Side-chain changes in a nanobody designed against MraZ

The starting design was a nanobody (VHH) modeled against the transcriptional regulator MraZ from Bacillota, which it met with all three CDR loops and part of its framework. Every structure described here was computed, and every binding outcome is a prediction from those models, not a measurement.

Target sequence: MLIGEYQHIVDAKGRVFIPARFREELGLRFIVSKGLDNCLFVYSIKEWALLEEKIRSLPLSKARNLQRFFFAGAAEVEADKQGRVLIPQSLRDYASLTKEVTIIGASNRVEIWDKQKWEDMCEGITPQSIAEAMDELGF

Starting nanobody: EVQLVESGGGLVQPGGSLTLSCAASGFTPGGLIMAWYRQAPGKKRELVAFIRADGKTAYMDSVKGRFTISRDNAKNSVYLQMNSLRAEDTAVYYCAAISLAAGWGSWGQGTLVTVSS

Co-folded model of the target and the binder:
């Protein structure tokens, strides 16, 4: 289960540190793709194959758009000895990754966000909104 | 295995103070939303306070200014400082770990706080 959020940076070469806990779940090689809301999605090879299978089961008109969005720009990457992965420039541009990033676990995937965009996305989290969300999960 | 263990509950007079502690094991809580819930007899559990991974905090209105949530990531611990306690604060207090993005939560067994003269 991929959970938690962590703050890191993108270095001058375009590399981002992936927390060790996430790398244990992602494996040695994993996939980075465009995500929704101008973030990046990161999948293990296994989870990527499950995503592909789900998309192929959709009606052709819907499947084509999702395939173009997720697969056309996706990259298979490997972390270096320090746990960093090189994010291709096109993906860094899509997600506006220039300095500080927030890396989160989202159950079956990791997401990489520009830190400010993540903070803006989380604007409005209140005791009431968290309580309502957790009630819906049976918490 | 994920475990959250609360401590520090007890009997206290109105106007008194208590510090609740929550020790996390089986995971690193620093990247999660950590929260305190409470449940008074015959009532639903309610969220009291939370602290985000970035350190930002929020409180339910009835405890603002009296309660302070904090975390010590080096000790994998979360705290609730409760001041100016009132009878209505009597409840079992639960520590919780929450990931909204993953749709995941876990909580401990609770610690009883009784505010009575």

Numbering runs sequentially along each chain and follows no antibody scheme. In CDR1, Gly31 made a backbone-to-backbone hydrogen bond with target Glu5. In CDR2, Phe50 lay against target Ile125, Thr126, Pro127 and Ile130, and Asp54 sat near target Glu119. CDR3 covered target Ile3, Ala106, Ser107 and Met134, while framework Trp107 met target Phe139.

1. Ala58Gly with Ser106Asn was computed to be strongly favorable and became the incumbent. Ala58 in CDR2 had rested on target Pro127, which glycine only grazed, and CDR3 position 106 lost its faint contact with target Phe139. Elsewhere, binder Lys56 gained a salt bridge to target Glu119, and binder Leu100 reached target Ile130, so the benefit may have been indirect.

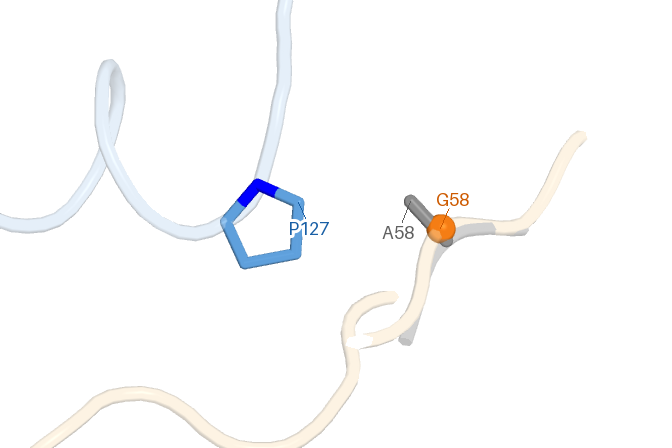
Ala58Gly beside target Pro127, with the old side chain gray, the new one orange and the target blue. The close-ups each come from a single predicted structure, whose polar contacts are dashed; the text counts only contacts that most of the models share.

2. Asp54Thr with Gly103Lys was computed to be favorable, and both changes were carried forward. Threonine removed a negative charge near target Glu119, plausibly easing repulsion, and sat lightly against target Glu5, Gln7 and Glu119. CDR3 position 103 brushed target Leu137 before and after. Neither change was tested alone.

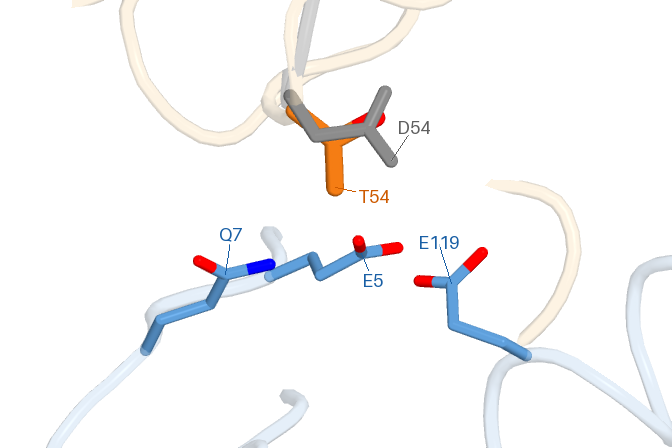
Asp54Thr with target Glu5, Gln7 and Glu119.

3. The candidate carrying Thr54Arg and Leu100Val was computed to be strongly unfavorable. Arginine hydrogen-bonded to target Gln7 but brought its positive charge near target Lys115, while the shorter valine in CDR3 gave up leucine's packing on target Ile125. Either cost could have outweighed the new bond.

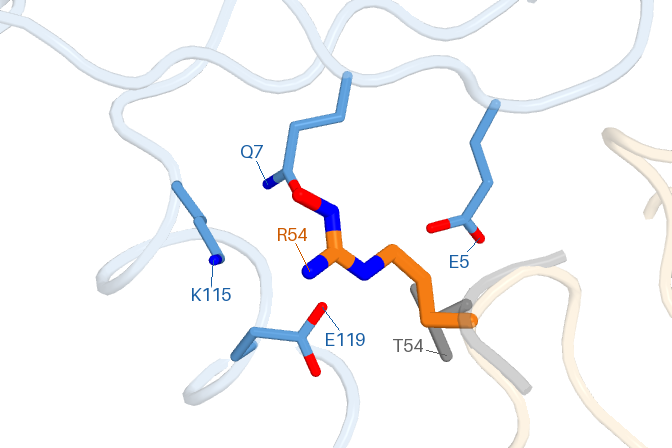
Thr54Arg among target Glu5, Gln7, Lys115 and Glu119.

4. In CDR3, Ala102Ile with Lys103Arg was computed to be highly unfavorable. Isoleucine added target Met1 to alanine's contacts, and arginine formed a salt bridge with target Glu136. However, binder Ala101 came off target Ala106 and binder Arg52 off target Cys122, suggesting that the added bulk disturbed the surrounding fit.

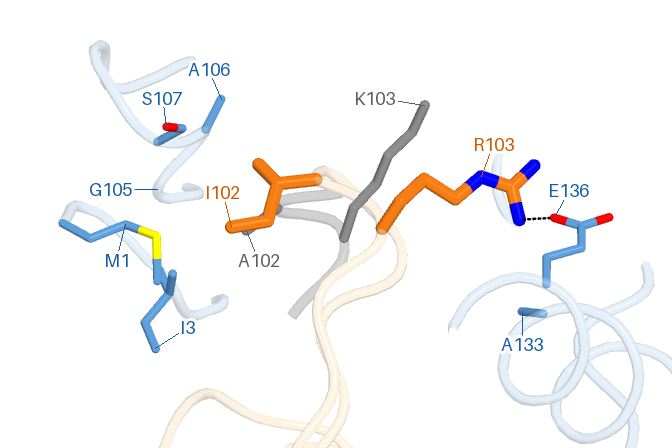
Ala102Ile and Lys103Arg with target Met1, Ile3, Ala106, Ser107 and Glu136.

5. Gly31Ile with Arg52Tyr was computed to be unfavorable by a wide margin. The nanobody could not be placed reliably, leaving its new contacts unknown. In the incumbent, Arg52 of CDR2 formed salt bridges with target Glu5 and Glu119 and lay against Cys122; a neutral tyrosine could not supply that charge pairing.

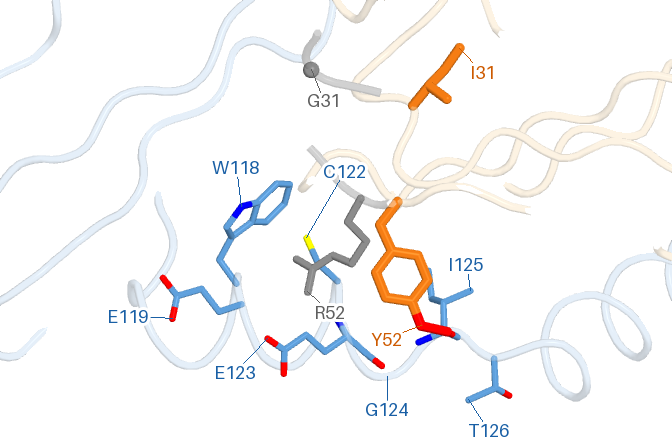
Arg52Tyr and Gly31Ile, with target Trp118, Glu119, Cys122 and Ile125.

6. At the same positions, Gly31His with Arg52Lys was computed to be unfavorable. Histidine kept the backbone bond to target Glu5 and added packing on Tyr6. Lysine reached target Ile125 and the backbone of Cys122 but made neither salt bridge, which suggests that positive charge alone could not replace arginine's longer, forked side chain.

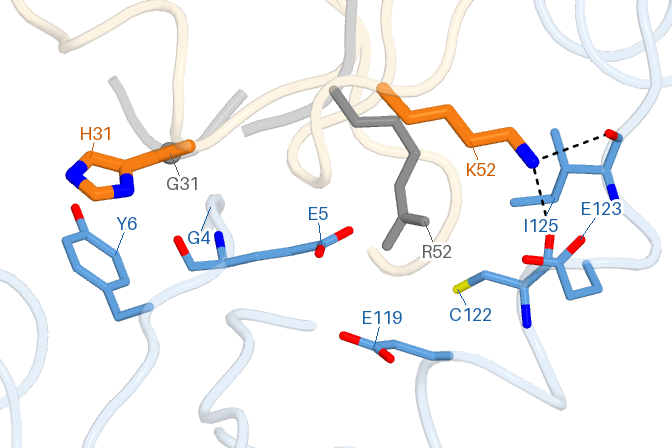
Arg52Lys and Gly31His with target Glu5, Tyr6, Glu119, Cys122 and Ile125.

7. Leu32Phe with Ala101Leu was computed to be strongly unfavorable. In CDR1, phenylalanine kept target Ile3 and added Gly4; in CDR3, leucine extended from target Ala106 to Ile104 and Trp118. These richer contacts did not explain the result.

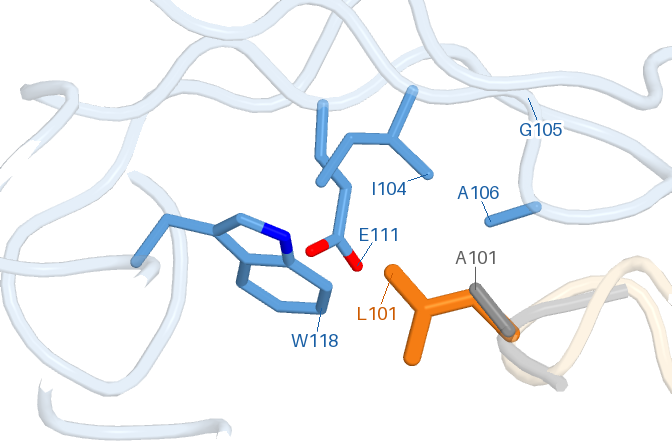
Ala101Leu with target Ile104, Ala106 and Trp118.

8. Pairing Ser99Tyr with Trp104Pro was computed to be highly unfavorable, and gave no dependable model of the complex. Both original CDR3 residues had rested on target Ile3, with the tryptophan also covering target Met1. Tyrosine may have crowded the site, or proline may have removed needed surface and constrained the loop.

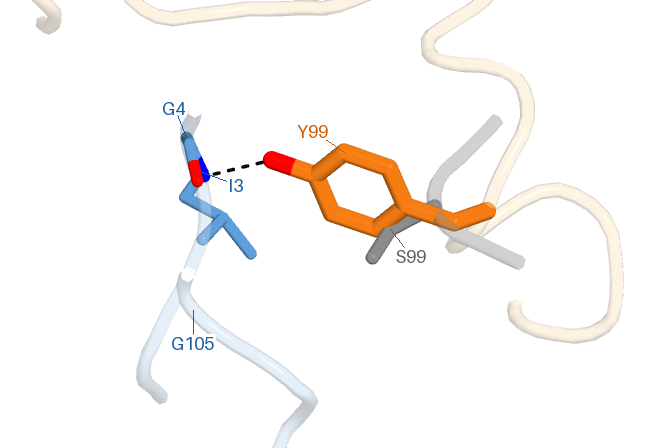
Ser99Tyr near target Ile3, Gly4 and Gly105.

9. Arg52Asn with Gly105Tyr was computed to be strongly unfavorable. Where glycine had skimmed target Leu137, the CDR3 tyrosine packed against target Met134, Leu137 and Phe139. Asparagine, however, held no lasting contact, and binder Leu100, Ala102 and Trp107 each lost some packing. The new aromatic surface apparently could not offset these losses and the missing salt bridges.

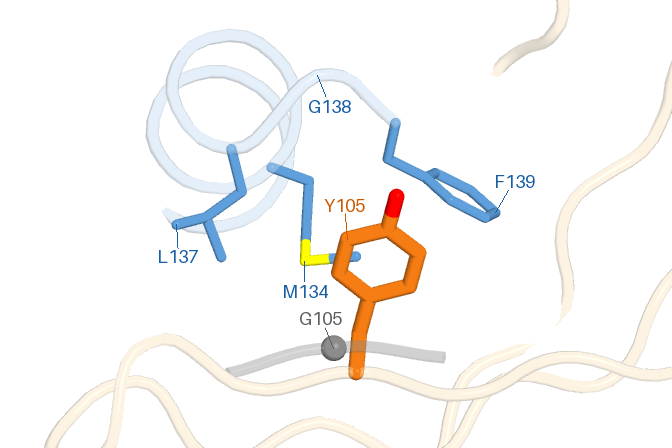
Gly105Tyr with target Met134, Leu137 and Phe139.

10. The candidate with Ala53His and Lys103Ile was computed to be very unfavorable, and its placement was uncertain. Binder Ala53 had only grazed target Glu5, as Lys103 had target Leu137, so the old contacts offered little explanation.

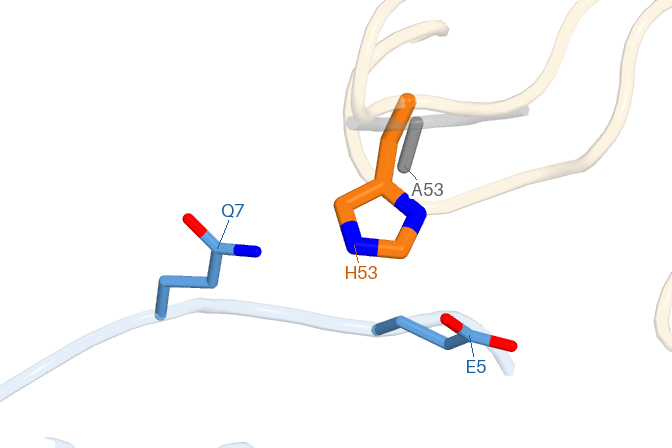
Ala53His near target Glu5 and Gln7.

11. Ala53Asn with Trp104Val was also computed to be very unfavorable, again without a reliable complex. Valine was perhaps too small to cover target Met1 and Ile3 as tryptophan had, although enlarging binder position 53 could equally have contributed.

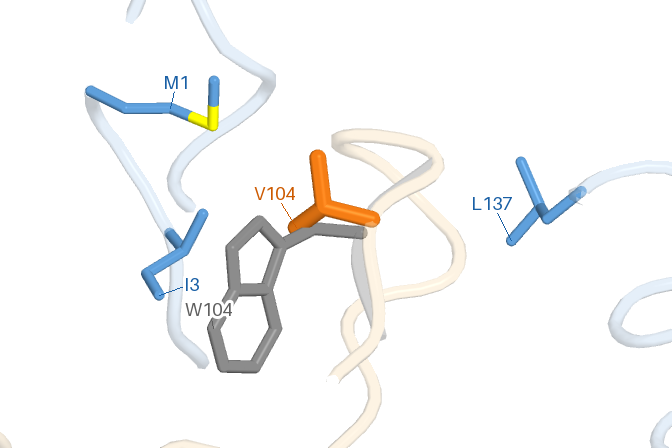
Trp104Val with target Met1, Ile3 and Leu137.

12. Thr54Lys with Trp104Ile was computed to be strongly unfavorable. No trustworthy arrangement emerged. Returning a charge to binder position 54 and removing the aromatic ring from target Met1 and Ile3 were both plausible causes.

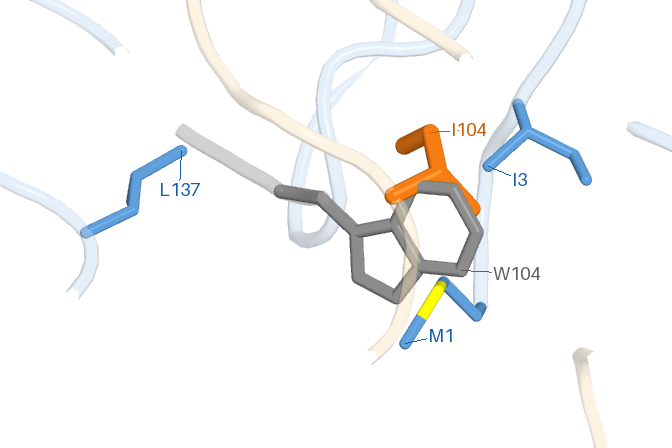
Trp104Ile beside target Met1, Ile3 and Leu137.

13. Gly31Arg with Phe50Arg was computed to be highly unfavorable. Binder Arg31 preserved the backbone bond to target Glu5 and added contact with Tyr6. Binder Arg50 only skimmed target Ile125 and Ile130, giving up phenylalanine's broad packing. A charged side chain probably suited this largely nonpolar patch poorly.

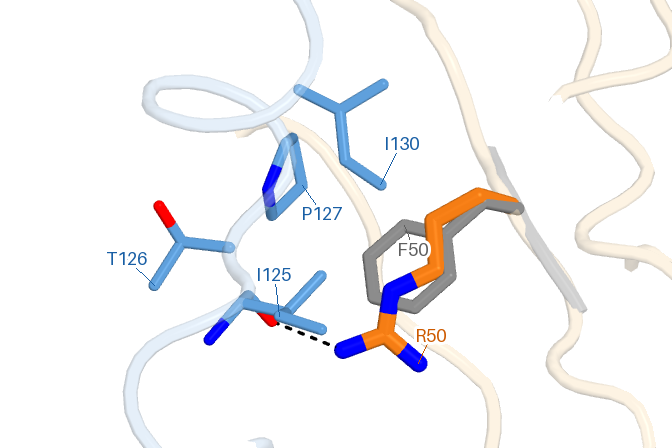
Phe50Arg with target Ile125, Thr126, Pro127 and Ile130.

14. In CDR2, Lys56Arg with Tyr59Val was computed to be unfavorable by a large margin. Arginine retained the salt bridge to target Glu119, and valine, like tyrosine, made only glancing contact with target Pro127. The contacts left the decline unexplained.

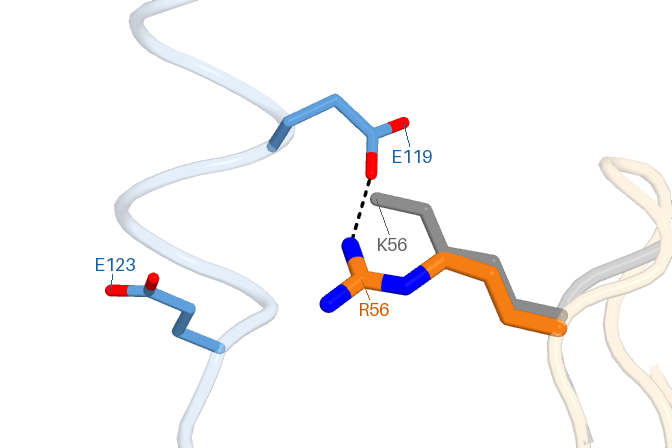
Lys56Arg near target Glu119 and Glu123.

15. Gly31Asp with Ala96Leu was computed to be unfavorable. Aspartate kept the backbone bond to target Glu5 and hydrogen-bonded to Tyr6. Leucine, at the base of CDR3, packed against target Met134 and Phe139, where alanine had hardly reached. Binder Trp107 lost target Met134 and binder Ala102 lost target Ile3, so the additions may have displaced better contacts.

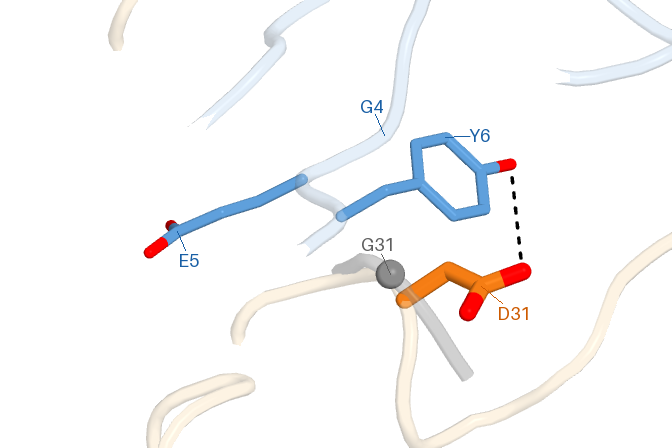
Gly31Asp with target Gly4, Glu5 and Tyr6.

16. Thr28Gln with Arg52Lys was computed to be strongly unfavorable. CDR1 position 28 stayed peripheral, near target Arg21. Lysine again settled on target Ile125 without the salt bridges to Glu5 and Glu119, and binder Phe50 lost target Ile125, as it had in candidate 6. That repetition made the loss of arginine the likelier cause.

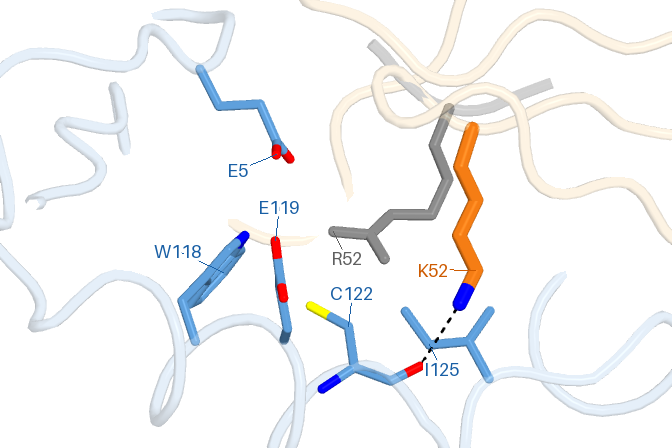
Arg52Lys among target Glu5, Glu119, Cys122 and Ile125.

17. Lys103Gly with Trp104Phe was computed to be favorable and became the incumbent. Phenylalanine kept tryptophan's packing on target Met1 and Ile3, and the restored glycine lay lightly against target Leu137 and Phe139. Binder Leu100 moved from target Ile125 to Ile130, while binder Trp107 lost target Met134. A smaller ring beside a flexible residue may have let CDR3 settle better.

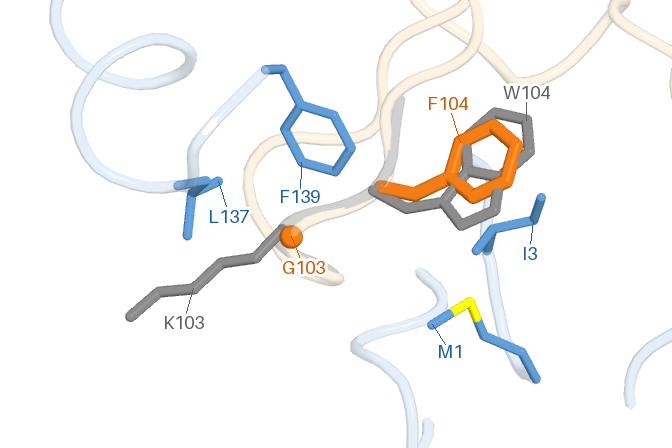
Trp104Phe and Lys103Gly with target Met1, Ile3, Leu137 and Phe139.

18. Leu32Val with Phe50Asn was computed to be strongly unfavorable against that incumbent, and could not be positioned with confidence. Leucine had contacted target Ile3, and phenylalanine the patch around target Pro127. Shortening one and making the other polar probably removed too much hydrophobic surface.

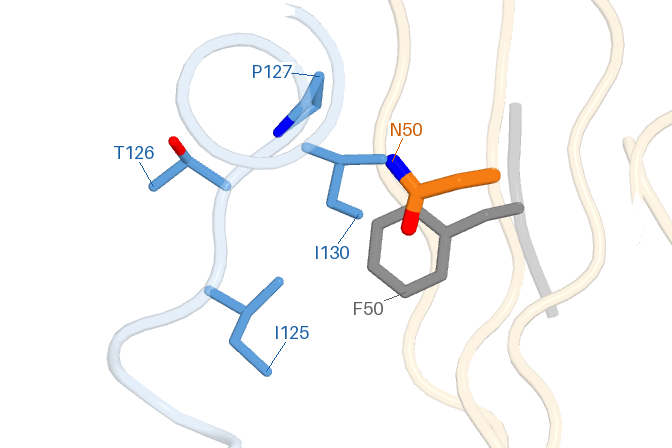
Phe50Asn with target Ile125, Thr126, Pro127 and Ile130.

Candidate 17 was the best overall, computed to be strongly favorable relative to the start, with a confidently predicted interface. It carried Asp54Thr, Ala58Gly, Trp104Phe and Ser106Asn, position 103 having returned to glycine.

Final nanobody: EVQLVESGGGLVQPGGSLTLSCAASGFTPGGLIMAWYRQAPGKKRELVAFIRATGKTGYMDSVKGRFTISRDNAKNSVYLQMNSLRAEDTAVYYCAAISLAAGFGNWGQGTLVTVSS

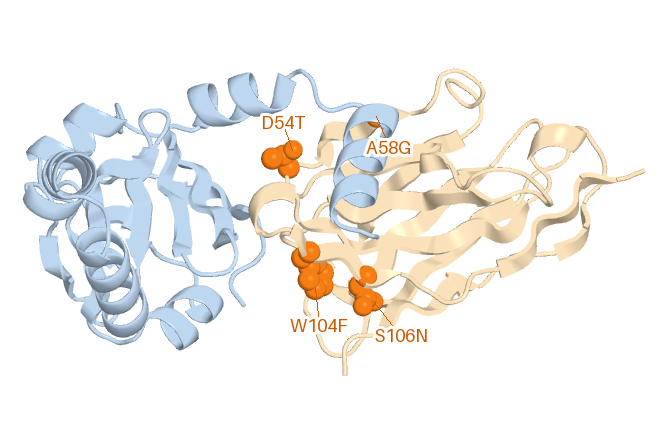
The final complex, with the target pale blue, the binder pale orange and side chains differing from the start as orange spheres.

For this surface of MraZ, the predictions favored an arginine at binder position 52, pairing with target Glu5 and Glu119, supported by nonpolar packing. Binder Phe50 and Leu47 covered target Pro127 and Ile130, while binder Ile98, Leu100 and Trp107 covered target Ile130, Met134 and Phe139 between them. Around target Ile3, the models favored leucine at binder position 32 and an aromatic ring at 104, best as phenylalanine beside Gly103. They also preferred neutral threonine at 54 and small residues at 31, 53, 58, 99, 101 and 102, with Gly31 bonding through its backbone.

Because changes came in pairs, each of these preferences remains an inference. Taken together, the predictions favored avoiding charge at binder position 54, polar residues at 50, nonaromatic residues at 104 and replacement of Arg52. They also argued against enlarging the small residues, which often added contacts while predicted binding worsened.